# Reading an antibody interface, swap by swap

The target, from a DUF1508 domain-containing protein: MSAQWTWTYLDADGKPMSGGALVTSGFPSQSEAESWLGEEWRDLADAGVDSVTLHHEDAVVYGPMSLRPAQ

The starting antibody Fv: VH: QVQLVQSGAEVKKPGASVKVSCKASGYTITDHLMNWMRQAPGQGLEWMGWIVWAAPARTYADKFQGRVTFTLDTSISTAYMELSRLRSDDTAVYYCAREGRIGSGYIHVLDIWGQGTLVTVSS VL: DVVMTQSPLSLPVTLGQPASISCRSSQSLVNSNGNTYLHWYLQKPGQSPQLLIYLVSNRASGVPDRFSGSGSGTDFTLKISRVEAEDVGVYYCMQNLVGPLTFGQGTKLEIK

Computed backbone of the complex, before any changes:
């Protein structure tokens, strides 16, 4: 079945993260994936996520995109 | 009452910059994407990009990459869009709009819009 | 980018008569979950756009039932069963399946 949007996650050392509260299942639209990030970024940052990358199927749409506040 | 209130109209010369503000009330501005659109006179709507507050997480439409900056000041619940190196074809009404949940599923749409800010670029 | 094409671009209508607006997308707006990510907005004179219909056929809160949406895949229609004076403005279809968000050109509805 067709296209899904997914997030992948890196920690502060640039290492991939998975498991726990990290959603890796697909979203039905790019807008839904992005809206979810707008709602959940605090929980991701609290879990140690440093950056997120958006994928559509097997292609990178954008990222890594930092979750750290600008100083 | 959820509301977005934008700053007033601006007149600018080519080459200048403009910074439009968008103040949120009735919700926590950091809980939703803030989108920016513009509408040139007699034209349709054009998406410019979005910002999530706490990260420098923002996405700009390719057309505006390098000229537009979105920022946020949570202490006053206000989003900003700054467009630099203005040209006459940047004359438009600029809108902020949040992406909010509607219906029973995972459905988000541009549900609340600011009133618009006219930016006129003329020599 | 997904191109959204509306017709007609100008729609003069006699008060009390029906109106119909077409929107066509350059690619399918259907996702694997069965939802179709096509929405309609109305921009009344001097106002910002407001959501009218979401996911093809669902009326937003406060929208009268004389408004209805239909369509599938790439072809969509907004209908007004009996046009009232308050219905004047520009109608936009919009998709949010794939970024960037894209709008149709708009259909200006006027009372003649």
């Amino acid at each position: 079945m067709s296209a899904q949007w997914t997030w992948t996650y890196l920690d502060a050392d640039g290492k991939p993260m998975s498991g726990g509260a990290l959603v890796t299942s697909g979203f039905p639209s790019q807008s839904e994936a992005e809206s979810w990030l707008g709602e959940e970024w605090r929980d991701l940052a609290d879990a140690g996520v440093d950056s997120v990358t958006l994928h559509h199927e097997d292609a990178v749409v954008y990222g890594p995109m930092s979750l750290r506040p600008a100083q | 009452q959820v509301q977005l209130v934008q700053s007033g109209a601006e007149v600018k010369k080519p080459g200048a910059s403009v910074k439009v503000s968008c103040k949120a009330s009735g919700y926590t501005i950091t809980d939703h994407l803030m989108n920016w659109m513009r509408q040139a006179p007699g034209q349709g709507l054009e998406w410019m990009g979005w910002i999530v507050w706490a990260a420098p997480a923002r996405t700009y439409a390719d057309k505006f990459q390098g000229r537009v900056t979105f920022t946020l000041d949570t202490s006053i619940s206000t989003a900003y869009m700054e467009l630099s190196r203005l040209r006459s074809d940047d004359t438009a009404v600029y809108y902020c709009a949040r992406e909010g949940r509607i219906g029973s599923g995972y459905i988000h749409v541009l549900d609340i819009w600011g009133q618009g800010t006219l930016v006129t670029v003329s020599s | 980018d997904v191109v959204m094409t509306q017709s007609p671009l100008s729609l003069p209508v006699t008060l009390g008569q029906p109106a119909s607006i077409s929107c066509r997308s350059s690619q399918s707006l259907v996702n694997s979950n069965g939802n179709t990510y096509l929405h309609w907005y109305l921009q009344k004179p001097g106002q910002s756009p407001q959501l009218l219909i979401y996911l093809v056929s669902n009326r937003a809160s406060g929208v009268p039932d004389r408004f209805s949406g239909s369509g599938s895949g790439t072809d969509f229609t907004l209908k007004i069963s009996r046009v009232e004076a308050e219905d004047v403005g520009v109608y936009y279809c919009m998709q949010n399946l794939v970024g960037p968000l894209t709008f149709g050109q708009g259909t200006k509805l006027e009372i003649k």

The site centers on a target helix running from Gln30 to Arg42, which presents the acidic Glu32, Glu34 and Glu39. The heavy-chain loops cover most of this helix and reach target Met65 and Ser66. The light-chain loops gather at its beginning, around target Pro28 to Ser31 and the nearby Trp5.

Every structure and binding verdict here comes from prediction, and none has been measured. Residues are numbered sequentially along each chain, without an antibody numbering scheme. Each round alters the incumbent, the best design so far.

## Round 1

Does binding get worse or better with heavy-chain p.Ala55Ile + heavy-chain p.Tyr106Lys + light-chain p.Asn31Trp?

Prediction: Much worse, most likely.

In the incumbent, light-chain Asn31 rests against target Pro28 and hydrogen-bonds to the target backbone at Ala3 and Pro28. Heavy-chain Ala55 and Tyr106 only graze target Arg68 and Glu32, respectively. The variant has no reliable pose and is dropped. Tryptophan may crowd the target's Pro28 loop, but no single swap can be blamed.

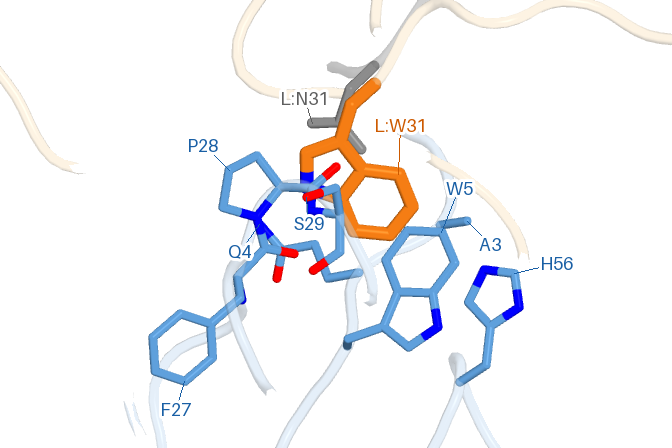
Light-chain p.Asn31Trp laid onto the incumbent's pose, with the old side chain gray, the new one orange and target residues, including Ala3, Trp5 and Pro28, blue. The close-ups each come from a single predicted structure, whose polar contacts are dashed; the text counts only contacts that most of the models share.

## Round 2

Would heavy-chain p.His108Tyr be a gain or a loss for binding?

Prediction: Neither one.

Heavy-chain His108, in CDR-H3, hydrogen-bonds to target Glu32 and Glu39. Tyrosine lies against target Glu32, Ser35 and Glu39 but bonds only to Glu39. Light-chain Tyr37 picks up a hydrogen bond to target Glu32, which may compensate. The incumbent stays.

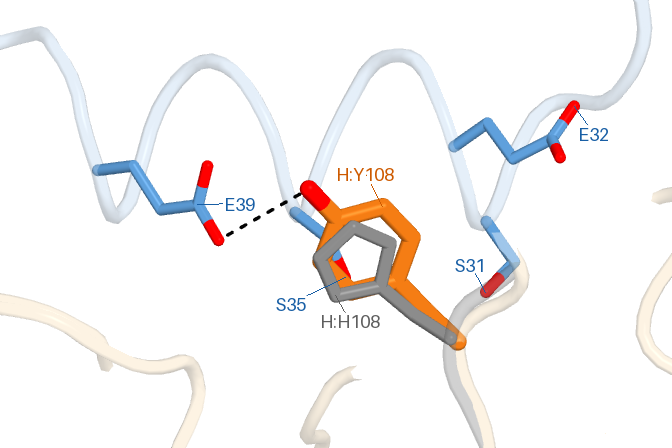
Heavy-chain p.His108Tyr with target Ser31, Glu32, Ser35 and Glu39.

## Round 3

Suppose we need a binder at least as good as the incumbent. Does heavy-chain p.Arg58Ala clear that bar?

Prediction: No, it falls short.

This CDR-H2 arginine merely brushes target Met65, yet with alanine the complex cannot be placed with confidence. So faint a contact does not explain the loss. Arginine is retained.

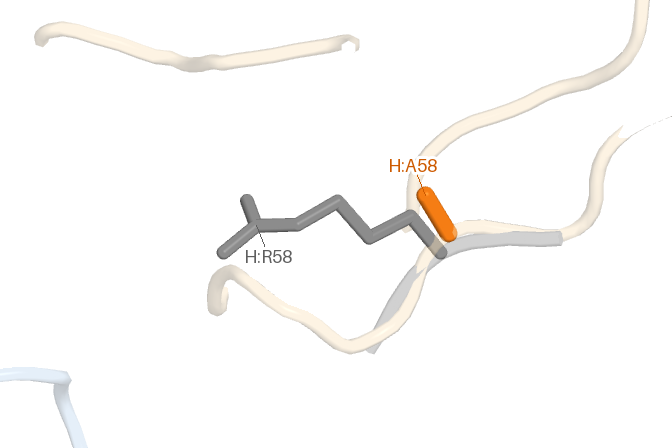
Heavy-chain p.Arg58Ala laid onto the incumbent's pose, with no target residue near enough to draw.

## Round 4

Is binding worse or better with heavy-chain p.Arg58Lys?

Prediction: Much worse, most likely.

Lysine preserves the charge beside target Met65, but no dependable pose emerges. Positive charge alone therefore seems insufficient. Arginine stays; perhaps its flat guanidinium group supports the surrounding loops in a way neither lysine nor alanine can.

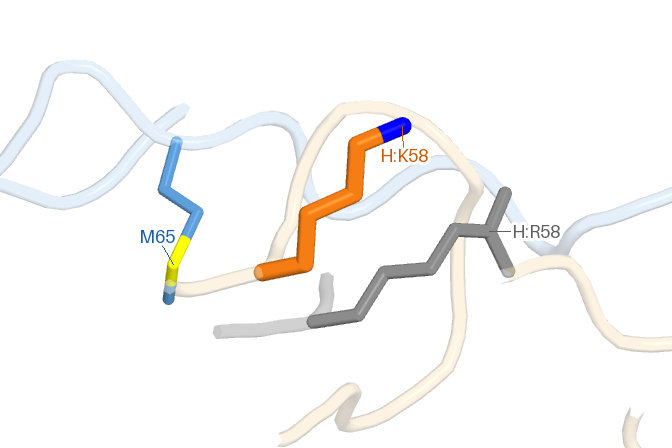
Heavy-chain p.Arg58Lys with target Met65.

## Round 5

Would heavy-chain p.Leu33Phe be a gain or a loss?

Prediction: A large loss.

Heavy-chain Leu33, in CDR-H1, sits against target Glu34 and Ser35 in the middle of the helix. Phenylalanine leaves the binding mode uncertain. Both are hydrophobic, so the likely difficulty is fitting a larger, rigid ring. Leucine remains.

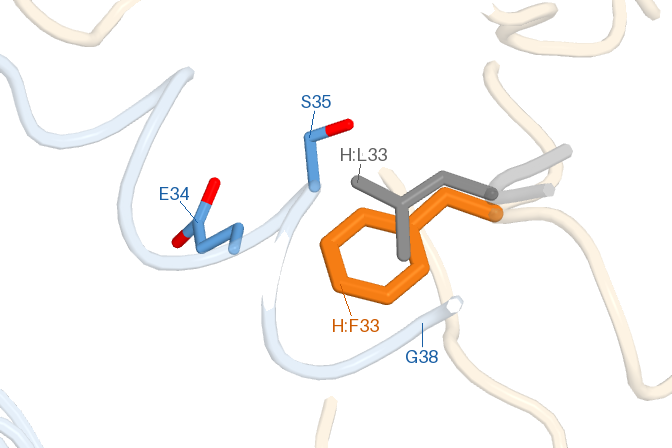
Heavy-chain p.Leu33Phe with target Glu34, Ser35 and Gly38.

## Round 6

Does light-chain p.Asn96Thr reach the bar set by the incumbent?

Prediction: No, it falls far short.

This CDR-L3 asparagine nestles against target Ser31, whereas the threonine variant finds no convincing placement. Threonine is also polar, but it is shorter and branches next to the backbone, which may spoil the fit. The swap is discarded.

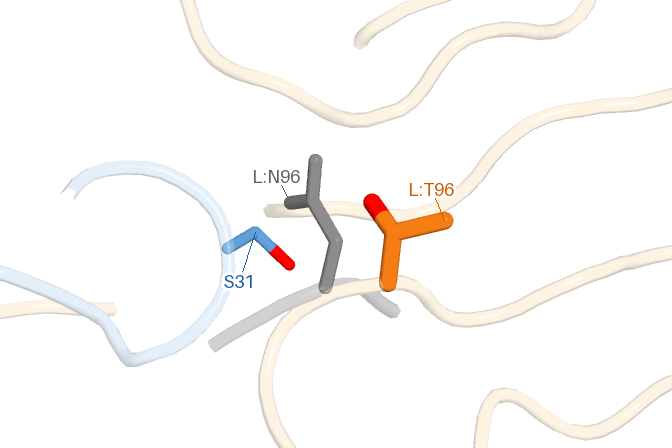
Light-chain p.Asn96Thr with target Ser31.

## Round 7

Does heavy-chain p.Thr30Ile make binding worse or better?

Prediction: Worse, most likely.

Heavy-chain Thr30, in CDR-H1, hydrogen-bonds to target Arg42 and makes a backbone hydrogen bond with target Trp41. The variant gives no trustworthy pose. Isoleucine keeps the branching but lacks the hydroxyl, suggesting that the polar contact matters. Threonine stays.

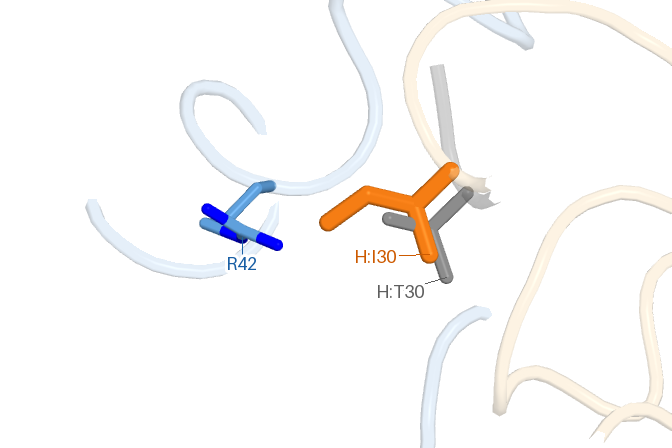
Heavy-chain p.Thr30Ile with target Arg42.

## Round 8

Is light-chain p.Asn31Gly a gain or a loss for binding?

Prediction: A large gain.

Glycine gives up this CDR-L1 asparagine's hydrogen bonds to target Ala3 and Pro28, and only skims target Ser2 and Pro28. Meanwhile, light-chain Tyr37 trades its contact with target Pro28 for one with Glu32.

How can losing hydrogen bonds help? Plausibly, a smaller, more flexible residue lets the loop settle more comfortably. That would fit round 1, although tryptophan is not tested alone there. This variant becomes the incumbent.

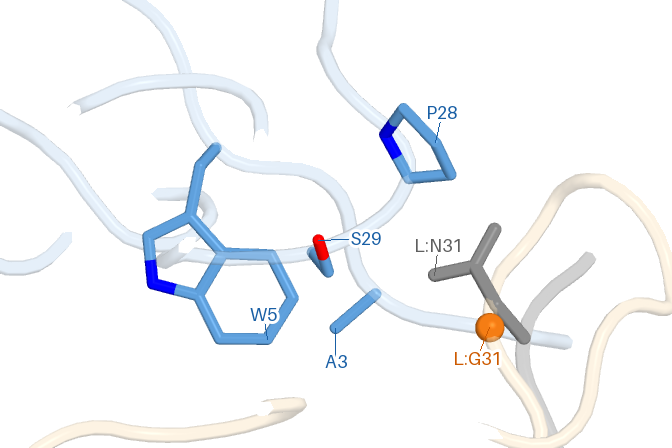
Light-chain p.Asn31Gly with target Ala3, Trp5, Pro28 and Ser29.

## Round 9

Is the light-chain p.Leu101Arg variant at least as good as the incumbent?

Prediction: Yes, and it surpasses it.

Leucine at this CDR-L3 position has no lasting contact with the target. Arginine reaches target Ser31 and forms a salt bridge with Glu34, so pairing a long, positive side chain with the acidic helix probably explains the gain. Elsewhere, heavy-chain Glu99 gains a hydrogen bond to target Ser35, while heavy-chain Pro56 and His108 settle against target Arg68 and Glu39, respectively. The swap is carried forward.

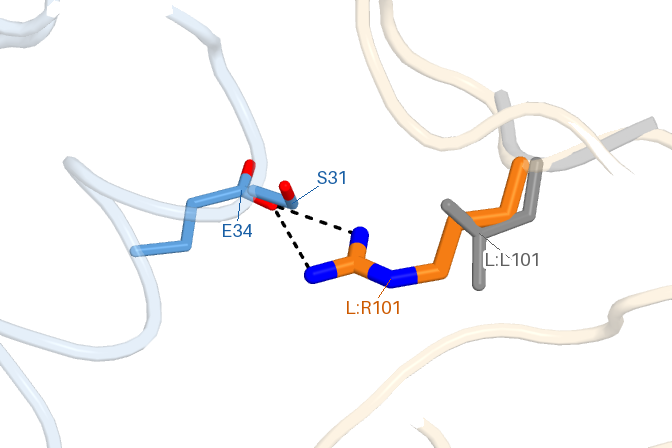
Light-chain p.Leu101Arg with target Ser31 and Glu34.

## Round 10

Does binding get worse or better with heavy-chain p.Ile107Lys?

Prediction: Most likely neither.

This CDR-H3 isoleucine grazes target Glu32, but lysine makes no persistent contact: a nearby opposite charge does not guarantee a salt bridge. Heavy-chain His108 loses its hold on target Glu32 and Ser35 and meets Ser31 instead. Possibly offsetting this, light-chain Tyr37 hydrogen-bonds to target Glu32 and light-chain Ser32 touches target Pro28. The incumbent stands.

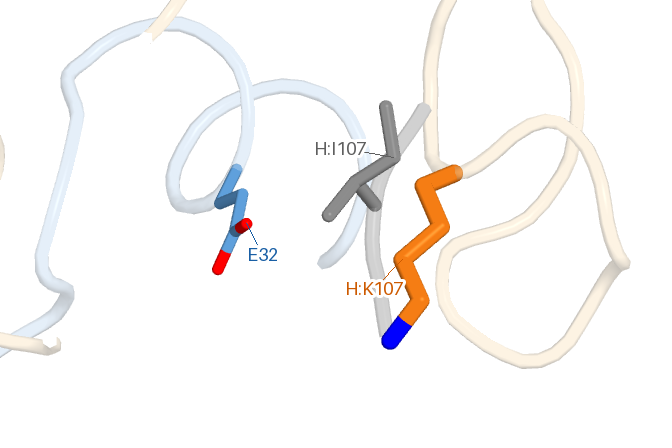
Heavy-chain p.Ile107Lys with target Glu32.

## Round 11

Would light-chain p.Gly99Tyr be a gain or a loss?

Prediction: A large loss.

This CDR-L3 glycine makes a backbone hydrogen bond with target Gln30, which tyrosine replaces with packing against target Gln30 and Glu34. The backbone bond between light-chain Asn96 and target Ser31 also goes, as do heavy-chain Pro56's contacts with target Arg68 and Pro69. The ring may wedge the partners out of their close fit. Glycine is kept.

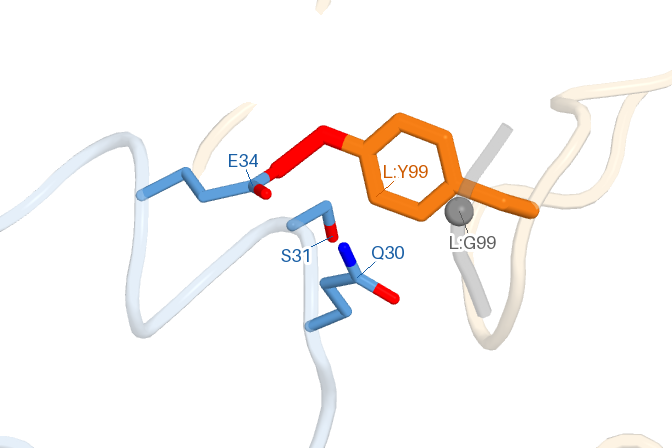
Light-chain p.Gly99Tyr with target Gln30, Ser31 and Glu34.

## Round 12

Does heavy-chain p.Trp53Ala + heavy-chain p.Pro56Gly + light-chain p.Leu97Tyr clear the incumbent's bar?

Prediction: Yes, and it surpasses it.

In CDR-H2, heavy-chain Trp53 by now hardly reaches target Trp41, and alanine makes no stable contact. Heavy-chain Gly56 exchanges proline's packing against target Arg68 and Pro69 for a backbone-to-backbone hydrogen bond with Arg68, perhaps helped by glycine's flexibility and free amide NH.

In CDR-L3, light-chain Tyr97 keeps leucine's contacts with target Trp5 and Ser29 and its backbone bond to Gln30. Light-chain Ser32 gains a hydrogen bond to target Gln4 and loses its backbone bond to Pro28, while light-chain Asn96 loses its backbone-to-backbone bond with target Ser31. All three swaps go forward, and none can claim the credit alone.

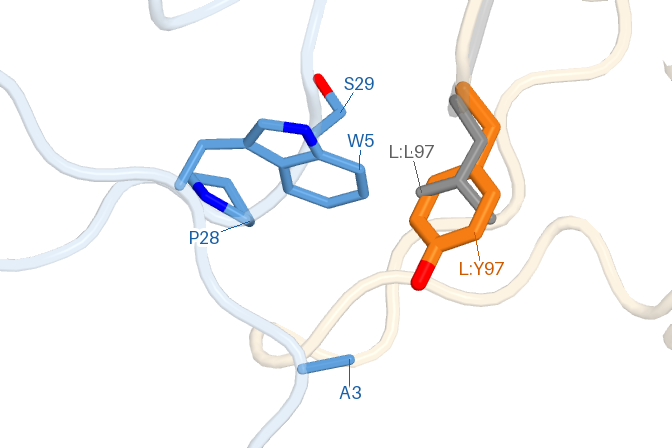
Light-chain p.Leu97Tyr with target Ala3, Trp5, Pro28 and Ser29.

## Round 13

On the present incumbent, does heavy-chain p.His108Tyr make binding worse or better?

Prediction: Most likely neither.

As in round 2, tyrosine lies along target Glu32, Ser35 and Glu39, keeping histidine's hydrogen bonding to Glu39 but not to Glu32. Light-chain Tyr37 again bonds to target Glu32, apparently an even trade. Histidine stays.

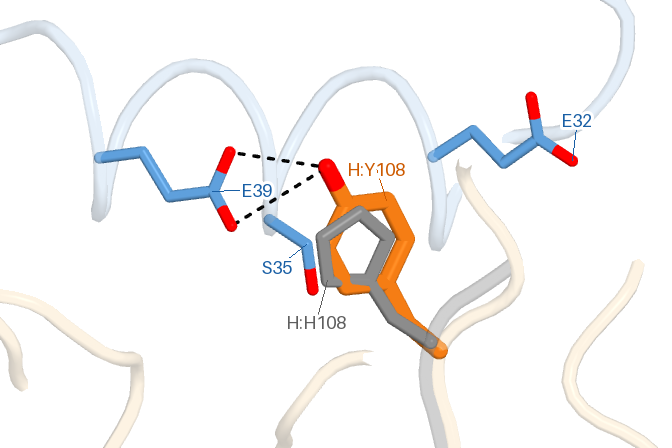
Heavy-chain p.His108Tyr with target Glu32, Ser35 and Glu39.

## Round 14

Is heavy-chain p.Ala57Leu a gain or a loss?

Prediction: Neither one.

This CDR-H2 alanine touches target Met65, and leucine extends that contact to target Trp41 and Leu67. The hydrophobic patch accommodates the larger group, but the contacts do not explain why it brings no benefit. Alanine remains.

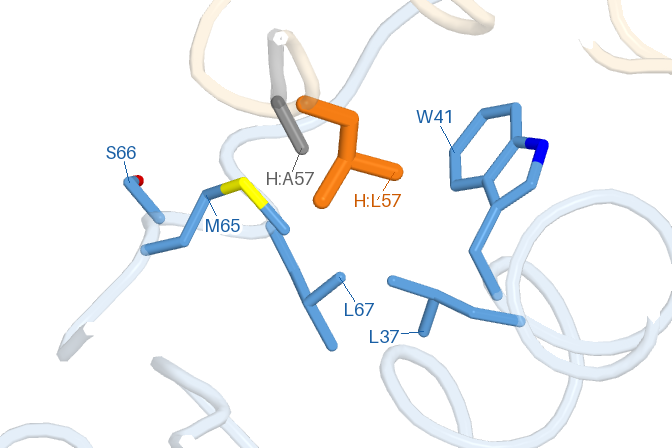
Heavy-chain p.Ala57Leu with target Leu37, Trp41, Met65, Ser66 and Leu67.

## Round 15

Is the light-chain p.Val98His variant at least as good as the incumbent?

Prediction: Yes, it roughly matches it.

Valine and histidine at this CDR-L3 position both lean on target Trp5, whose broad ring seems to accept either partner. With no clear advantage, the swap is not kept.

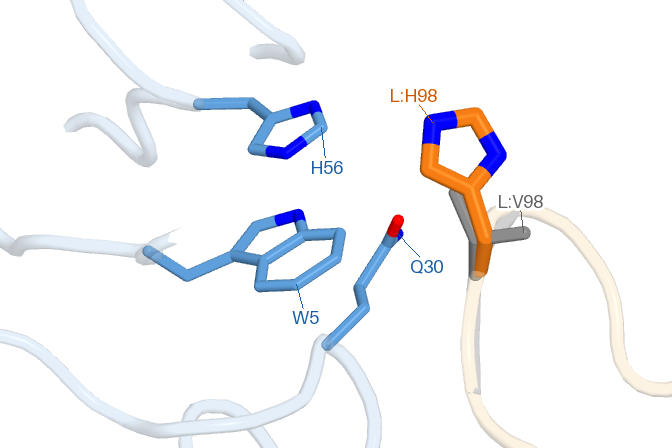
Light-chain p.Val98His with target Trp5, Gln30 and His56.

## The resulting design

The best design overall comes from round 12: VH: QVQLVQSGAEVKKPGASVKVSCKASGYTITDHLMNWMRQAPGQGLEWMGWIVAAAGARTYADKFQGRVTFTLDTSISTAYMELSRLRSDDTAVYYCAREGRIGSGYIHVLDIWGQGTLVTVSS VL: DVVMTQSPLSLPVTLGQPASISCRSSQSLVGSNGNTYLHWYLQKPGQSPQLLIYLVSNRASGVPDRFSGSGSGTDFTLKISRVEAEDVGVYYCMQNYVGPRTFGQGTKLEIK

It carries heavy-chain p.Trp53Ala + p.Pro56Gly and light-chain p.Asn31Gly + p.Leu97Tyr + p.Leu101Arg. Its interface is modelled with confidence, and its predicted binding is far better than that of the start.

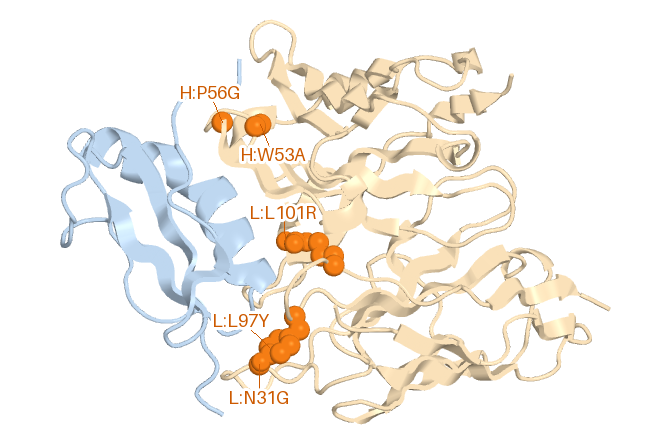
The whole final complex, with the target pale blue, the binder pale orange and the side chains that differ from the start as orange spheres.

## What does this target want?

Along the helix, the predictions favor complementary charges and hydrogen bonds. Light-chain Arg101 and heavy-chain Trp50 engage target Glu34, while heavy-chain Thr30 and Asp31 offer a hydroxyl and a carboxylate to target Arg42. A polar ring at heavy-chain 108, histidine or tyrosine, serves target Glu39.

They also favor closely fitted packing: heavy-chain Leu33 and Val52 against the helix, light-chain Asn96 against target Ser31, and light-chain 97 and 98 against target Trp5. Glycine is preferred at light-chain 31 and 99, probably for room and backbone freedom. At heavy-chain 56 it bonds to the backbone of target Arg68, though its separate value is untested.

The predictions argue against aromatic bulk at heavy-chain 33 or light-chain 99, isoleucine at heavy-chain 30, threonine at light-chain 96, and replacing heavy-chain Arg58, even with lysine. Heavy-chain 57 and 107 and light-chain 98 appear more forgiving, but the extra bulk or charge tried there brings no predicted gain.